We start with a 68-residue helical minibinder, modelled with its second helix and the following loop lying against mycothiol acetyltransferase. Every structure and binding outcome here comes from a prediction model, and none has been measured.

The target's sequence is: MNSAPAPLVRRLAPEDAPALRQLRLDALRETPEAFGSSYEEEHTLTLEDIRGWIAPADDSAMFGVFAGDALAGIIGVARQRKLKMRHKAHVWSVYVAPPWRGRGLARLLMRAAIDHAAAMRGVRTVQLSVTANNAAACQLYASLGFEQYGHEQEALCVNGTLYDELLMALPLPGR

The starting binder's sequence is: MDEEDEKLSYDELIAKILEIAWDVFRKNPDELTFEGKPIGPSRLKEIMKKMSTDELKKLLKKYKDKYL

In silico complex, binder last:
């Protein structure tokens, strides 16, 4: 039985902006401690802002995983801006919507982001931060070869609750 | 302020600030701020169109110092 389409991971383009906006807002409501931005801050962004956010760029991209027509998950990857830091990229906004969890989609998204960073000439490492109490995400990143290099105490405050973040990095091969 | 920046027209100042703003926003939307608050580039553009040339020069210097 092959009624369920295989998941498709691809770079998001401006026409994906409505789906991206909705998924980002859903994520911010569901797990606010997993993101630096808040629903209150992000819901005021215009569709023009979102289209520009995912417009083609050399140093950044967002990827989506699609189940049929549904955008099931997202990930961002961006090169560090400052001249002395351009050997580094970071991953952010890792999210898979609840109906699609437990199917390995976050791993597919991470692979796409890591591969994109590896194609950026001169990038030698990929970094991320993750709330310390998110065991599933921490285990996923460790299984991909990320290693903790730091711990930021009280990195986020959400509704009076403080959350620590782990800082993790993955060296890229062939550099 | 760079000498090259001192030669920029009003419209060129807005364009240069927006170039920085879009690059920051695309890499991490939370990092683009105006007066200490997160802001989207569309709203920032509206605000800049109401600013004087001198205010735009100060903003460009602030953004260069913060983001570049």
């Amino acid at each position: 039985m092959n009624s369920a389409p295989a998941p498709l991971v691809r770079r998001l383009a401006p026409e994906d902006a409505p789906a991206l906006r909705q998924l980002r807002l859903d994520a911010l409501r569901e797990t606010p401690e997993a993101f630096g931005s808040s629903y209150e801050e992000e819901h005021t962004l215009t569709l023009e802002d979102i289209r520009g956010w995912i417009a083609p760029a050399d140093d950044s991209a967002m990827f989506g995983v699609f189940a049929g027509d549904a955008l099931a998950g997202i990930i961002g990857v961006a090169r560090q801006r400052k001249l002395k830091m351009r050997h580094k990229a970071h991953v952010w906004s890792v999210y898979v919507a609840p109906p699609w969890r437990g199917r390995g989609l976050a791993r597919l998204l991470m692979r796409a982001a890591i591969d994109h960073a590896a194609a950026m000439r001169g990038v030698r490492t990929v970094q991320l931060s993750v709330t310390a109490n998110n065991a599933a995400a921490c285990q996923l990143y460790a299984s991909l070869g990320f290693e903790q290099y730091g711990h930021e105490q009280e990195a986020l405050c959400v509704n009076g609750t403080l959350y620590d973040e782990l800082l993790m990095a993955l060296p890229l091969p062939g550099r | 302020m760079d000498e090259e920046d001192e030669k920029l027209s009003y419209d060129e100042l807005i364009a240069k600030i927006l170039e920085i703003a879009w690059d920051v926003f695309r890499k991490n939307p939370d990092e683009l701020t105006f007066e200490g608050k997160p802001i989207g580039p569309s709203r920032l553009k509206e605000i800049m169109k109401k600013m004087s040339t001198d205010e735009l020069k100060k903003l460009l210097k602030k953004y260069k110092d913060k983001y570049l």

The binder's W22, F25 and R26 rest on a target helix carrying D49, G52 and W53. Binder K27 reaches target D59 and H90, P29 lies against target W53 and W92, and S42 hydrogen-bonds to target T46 and D49. Each mutant is compared with the parent sequence, the best design up to that point.

The first mutant combines P29H with P38K, replacing prolines that touch the target's two tryptophans and its E41, respectively. It is predicted to bind more tightly and becomes the parent sequence. H29 keeps the tryptophan contacts and adds hydrogen bonds to target R24 and E42, while K38 forms a salt bridge with target E41. Either new polar pairing could be responsible.

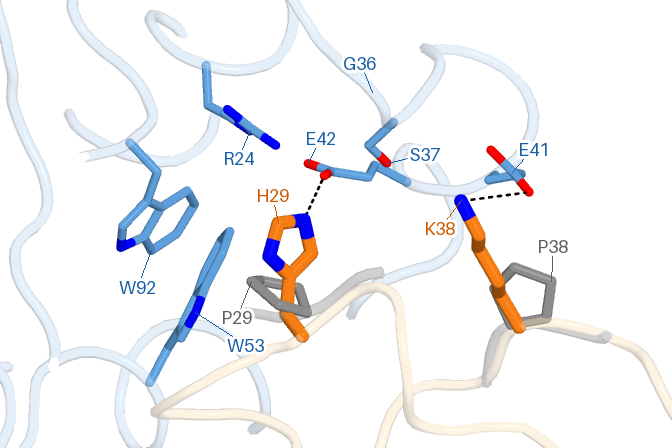
P29H and P38K near target R24, E41, E42, W53 and W92, with old side chains gray, new ones orange and target residues blue. Each close-up shows one of several predicted models, with close polar atoms joined by dashes; some don't hold up in repeat predictions, and the text doesn't count them.

Next come F25N, P41K and Y67Q. F25 lies on target L45, D49 and W53, while P41 grazes target D49 and Y67 grazes R81 and K82. This mutant is expected to be a much weaker binder, with no reliable placement on the target. Losing the phenylalanine's nonpolar surface is one plausible cause.

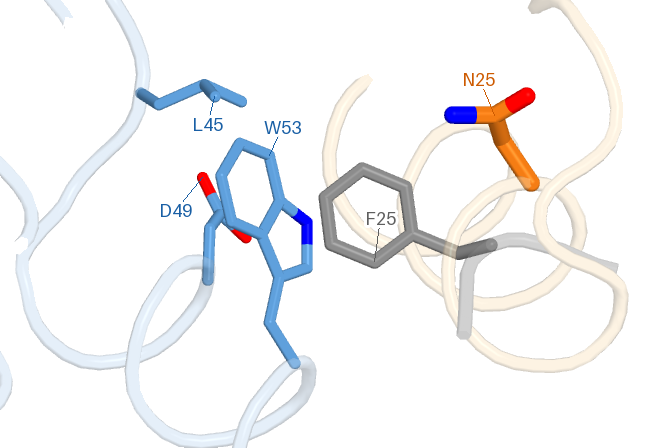
F25N with target L45, D49 and W53.

K27Y, tried with L68D, removes a lysine that pairs with target D59 but sits near the like-charged R86. L68 has no lasting contact. Predicted binding is about the same, so the parent sequence stays. Y27 hydrogen-bonds to target D59 and lies against S60 and R81, perhaps making up for the lost salt bridge.

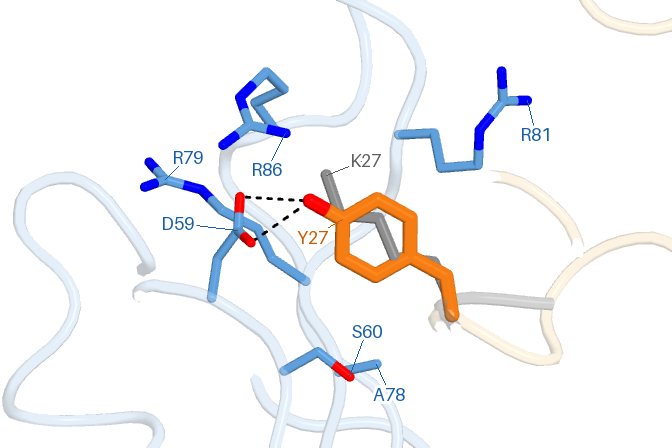
K27Y with target D59, S60, R81 and R86.

Now take R26L, P41H and L68D. R26 hydrogen-bonds to the backbone of target G52 and leans on W53, while the other two contribute little contact. The mutant badly underperforms in silico, and the model cannot settle on a pose. Leucine's side chain cannot donate that hydrogen bond, though P41H may also matter.

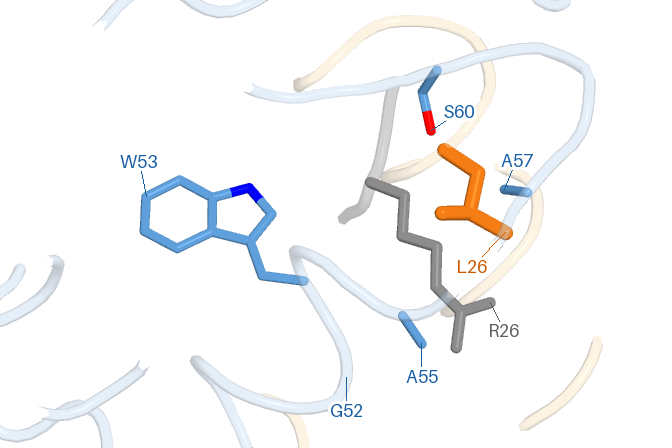
R26L, overlaid on the earlier pose, with target G52, W53 and S60.

K27Y returns, again removing the salt bridge to target D59, this time with N28D at a residue that brushes target Q80, R81 and H90. The pair is expected to be a stronger binder, and both are kept. Y27 lies against target D59, S60 and R81, and D28 forms a salt bridge with R81. Since K27Y brought no gain alongside L68D, the new charge pair is the likelier contributor.

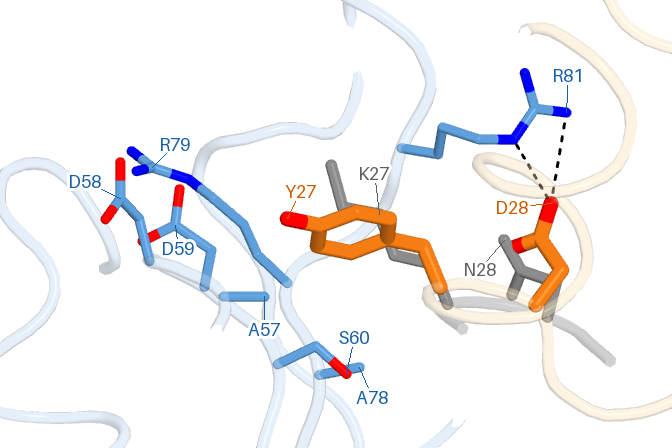
K27Y and N28D with target D59, S60 and R81.

W22Y and V24Y put tyrosines where the binder rests on target D49 and G52 and skims R81. The prediction is for far weaker binding, without a dependable pose. A large ring may not fit in the valine's place, but no contacts are available to show it.

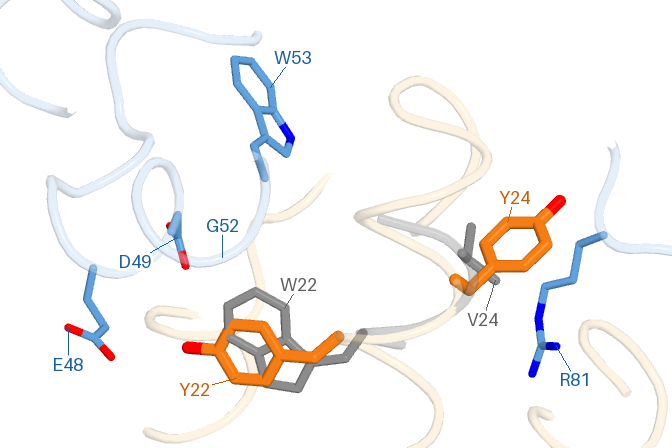
W22Y and V24Y with target D49, G52 and R81.

W22Y, over target D49 and G52, is then combined with E31M and K66D. E31 has no steady partner, and K66 only brushes target K82. This mutant outperforms in silico, and all three substitutions carry forward. Y22 keeps the tryptophan's contacts, casting suspicion on V24Y in the previous mutant. D66 has no stable contact, but M31 settles against target E41 and L45, plausibly adding nonpolar packing while removing a negative charge near an acidic patch.

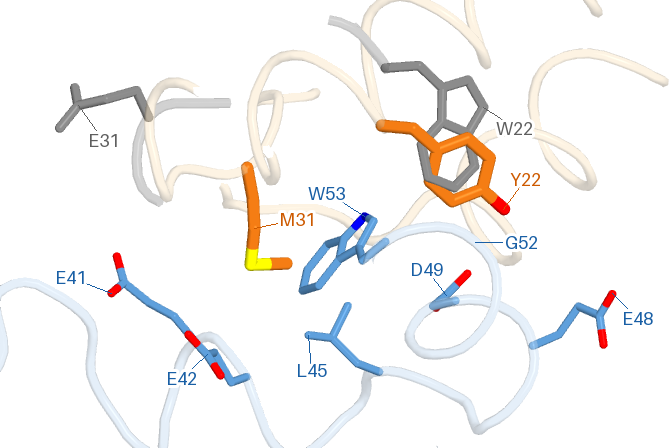
W22Y and E31M with target E41, L45, D49 and G52.

In the parent sequence, H29 now packs against and hydrogen-bonds to target H90 and W92, while R43 makes no steady contact. With H29N and R43K, expected binding hardly changes, and neither is adopted. N29 still touches target W92, and the backbone of Y27 gains a hydrogen bond to H90, which may offset the losses.

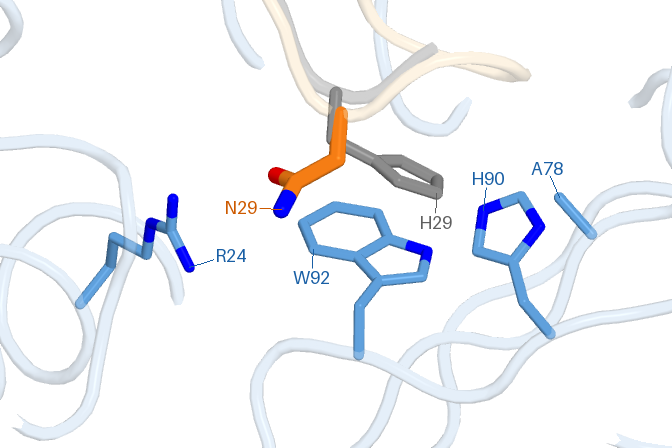
H29N with target H90 and W92.

Y27W and H29I alter that same histidine and the tyrosine, which touches target S60, R81 and the backbone of D58. The mutant is predicted to bind far more weakly, and no convincing pose emerges. Extra bulk at 27 or the loss of hydrogen bonding at 29 could be the cause.

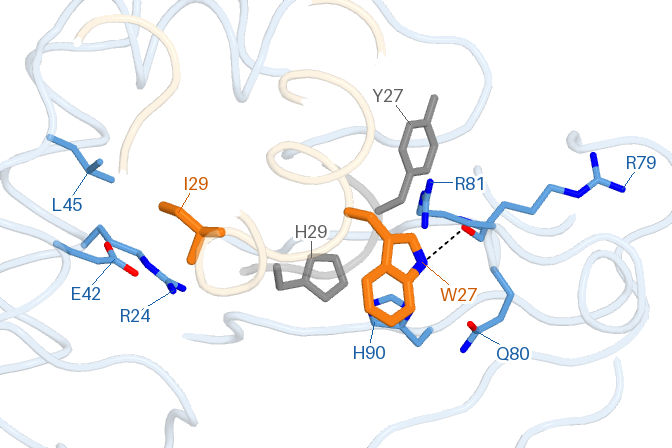
Y27W and H29I with target R81 and H90.

Y27R and D28E change the two binder residues that hold target R81, one by packing and one by charge. The result underperforms heavily in silico. E28 preserves the salt bridge and R27 pairs with target D59, but R27 also sits near R86, and binder R26 loses its backbone bond to S60. A positive residue at 27 may suit this arginine-rich patch less well than tyrosine.

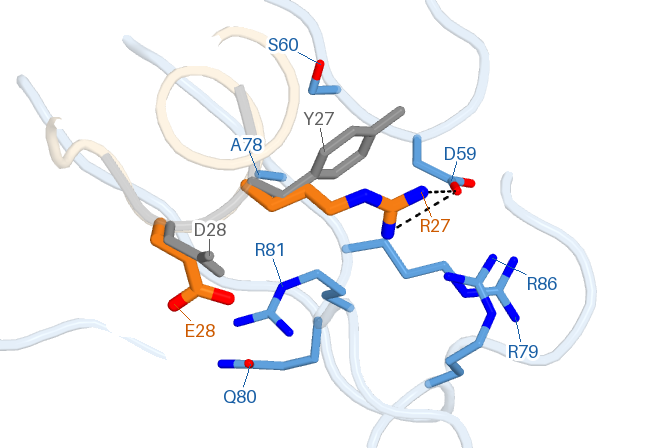
Y27R and D28E with target D59, R81 and R86.

H29I, again removing the bonds to target H90 and W92, is now paired with G40Y, at a glycine that skims target L45 and D49. We get what is expected to be a much weaker binder. Y40 meets target E41, E42 and L45, and I29 touches W53, but the pose shifts and D28 loses its salt bridge to R81. The new contacts seem to come at the expense of established ones.

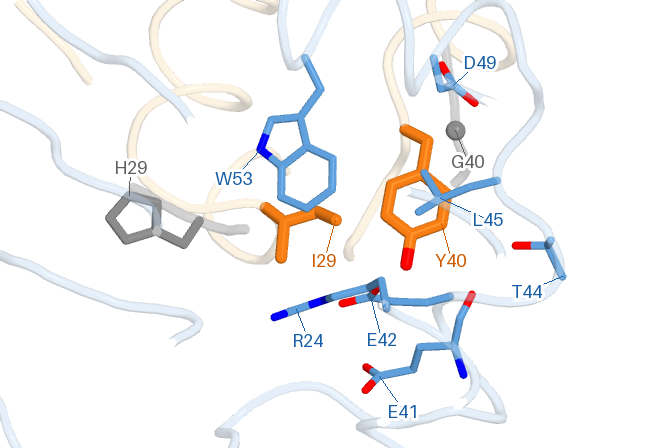
H29I and G40Y with target E41, E42, L45 and W53.

H29L replaces the same histidine, and P41R replaces a proline that now rests on target D49. Much weaker binding is predicted, with no trustworthy pose. Leucine cannot reproduce the histidine's hydrogen bonds, although the arginine could equally be at fault.

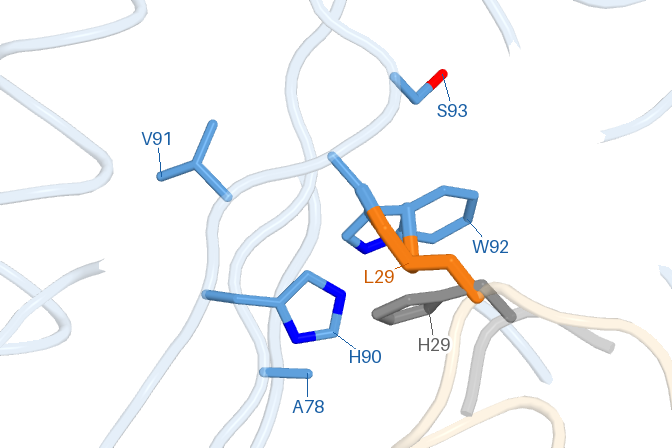
H29L with target H90 and W92.

Consider M31N with Y67N. M31 lies on target E41 and L45, and the backbone of Y67 bonds to target R81. In silico, the mutant underperforms by a wide margin. N67 still touches target R81, but N31 finds no steady partner and H29 loses its bonds to H90 and W92. The methionine may help hold this loop in place.

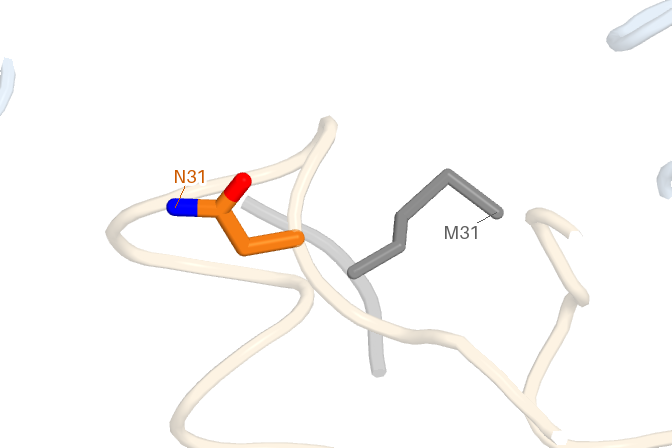
M31N, with the old binder overlaid on the new pose and no target residue close enough to draw.

F25M and K38L change residues that rest on target W53 and E41, respectively. The mutant performs on a par with the parent sequence in silico and is set aside. M25 spans target L45 and W53, with a backbone bond to W53, and L38 still touches E41. A positive charge at 38 therefore looks dispensable.

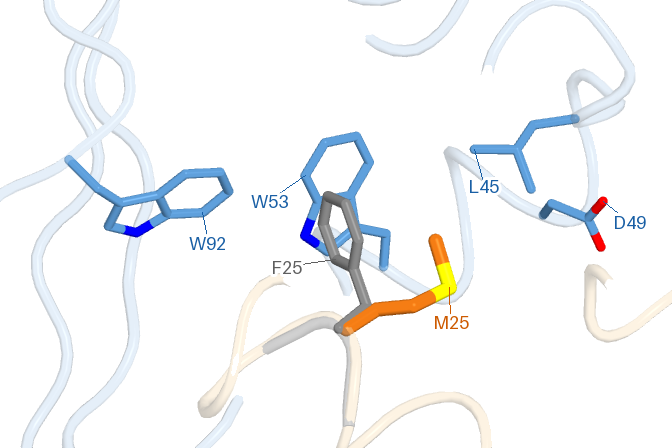
F25M with target L45 and W53.

P41R is tried with L68E, replacing the proline on target D49 and a leucine that grazes R81. This one is predicted to bind much more weakly. R41 only skims target E48 and D49, forming no salt bridge, and E68 barely reaches K82. Proline may suit the start of the binder's third helix better than a long side chain does.

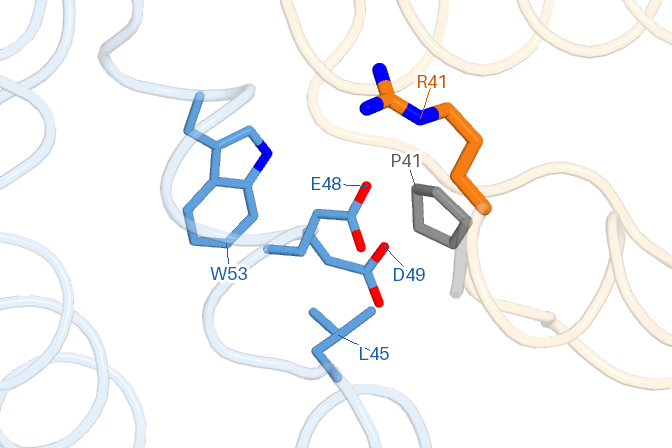
P41R with target E48 and D49.

A21V and F25V change an alanine with no steady contact and the phenylalanine on target W53. The mutant is expected to be a weaker binder. V21 gains no partner, and although V25 touches target G52 and W53, binder Y22 and R26 both lose their hold on G52. Branched valines, which helices generally disfavor, may disturb how this helix sits.

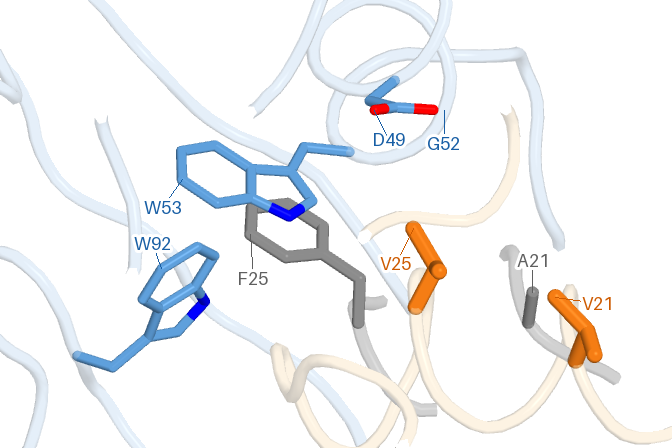
F25V and A21V with target G52 and W53.

F25M and H29N now come together, replacing the rings that contact target W53 and the H90 and W92 pair. This mutant is predicted to bind more tightly and becomes the parent sequence. M25 covers target L45 and W53, N29 hydrogen-bonds to W92, and the backbones of M25 and Y27 bond to W53 and H90. Neither substitution brought a gain with its earlier partner, so the two may fit best together, though the contacts do not settle why.

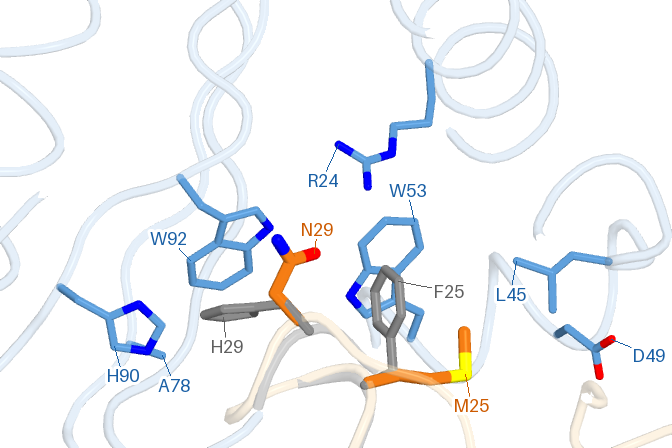
F25M and H29N with target L45, W53, H90 and W92.

N29G and M31R replace the asparagine bonded to target W92 and the methionine on L45. The mutant strongly underperforms in silico. R31 gains a salt bridge with target E41, but G29 hardly reaches the tryptophans, Y27 loses its bond to D58, and D28 separates from R81. One new charge pair apparently cannot compensate for a loosened loop.

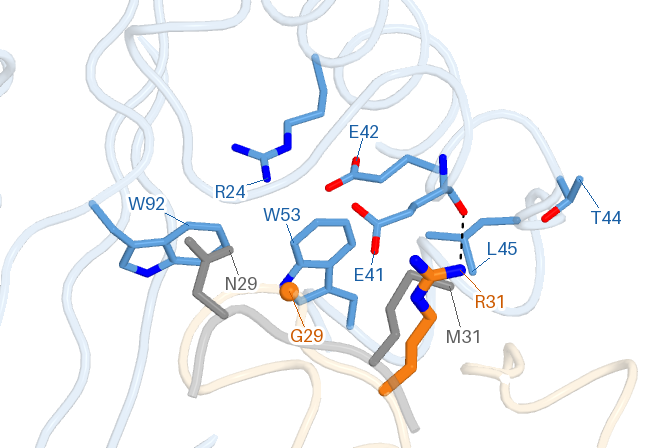
M31R and N29G with target E41, L45, W53 and W92.

The best design overall is the one made by F25M and H29N, which also carries W22Y, K27Y, N28D, E31M, P38K and K66D. It has a confidently modelled interface and is expected to be a far stronger binder than the start.

Its sequence is: MDEEDEKLSYDELIAKILEIAYDVMRYDNDMLTFEGKKIGPSRLKEIMKKMSTDELKKLLKKYKDDYL

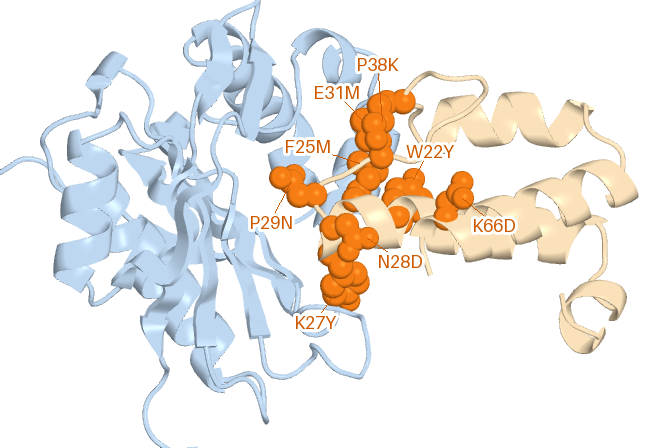
The final complex, with the target pale blue, the binder pale orange and side chains that differ from the start as orange spheres.

So what does this target want? The predictions favor an interface carried by binder positions 22 to 31. They favor an aromatic ring at 22 over target D49 and G52, a sizeable nonpolar residue at 25 against W53, and arginine at 26 to reach the backbone of G52. Tyrosine at 27 and aspartate at 28 suit the region around target R81. Position 29 does best with asparagine or histidine hydrogen-bonding near target W92, and 31 with methionine against L45. Further along, binder P41 and S42 hold target D49, while position 38 accepts lysine or leucine beside E41.

The predictions disfavor asparagine or valine at 25, tryptophan or arginine at 27, isoleucine, leucine or glycine at 29, and asparagine or arginine at 31. They also disfavor tyrosine at 24 or 40, and every replacement tried for P41. These warnings are inferences, since each substitution came with others. In these models, a new contact tends to be worthwhile only when the existing anchors stay in place.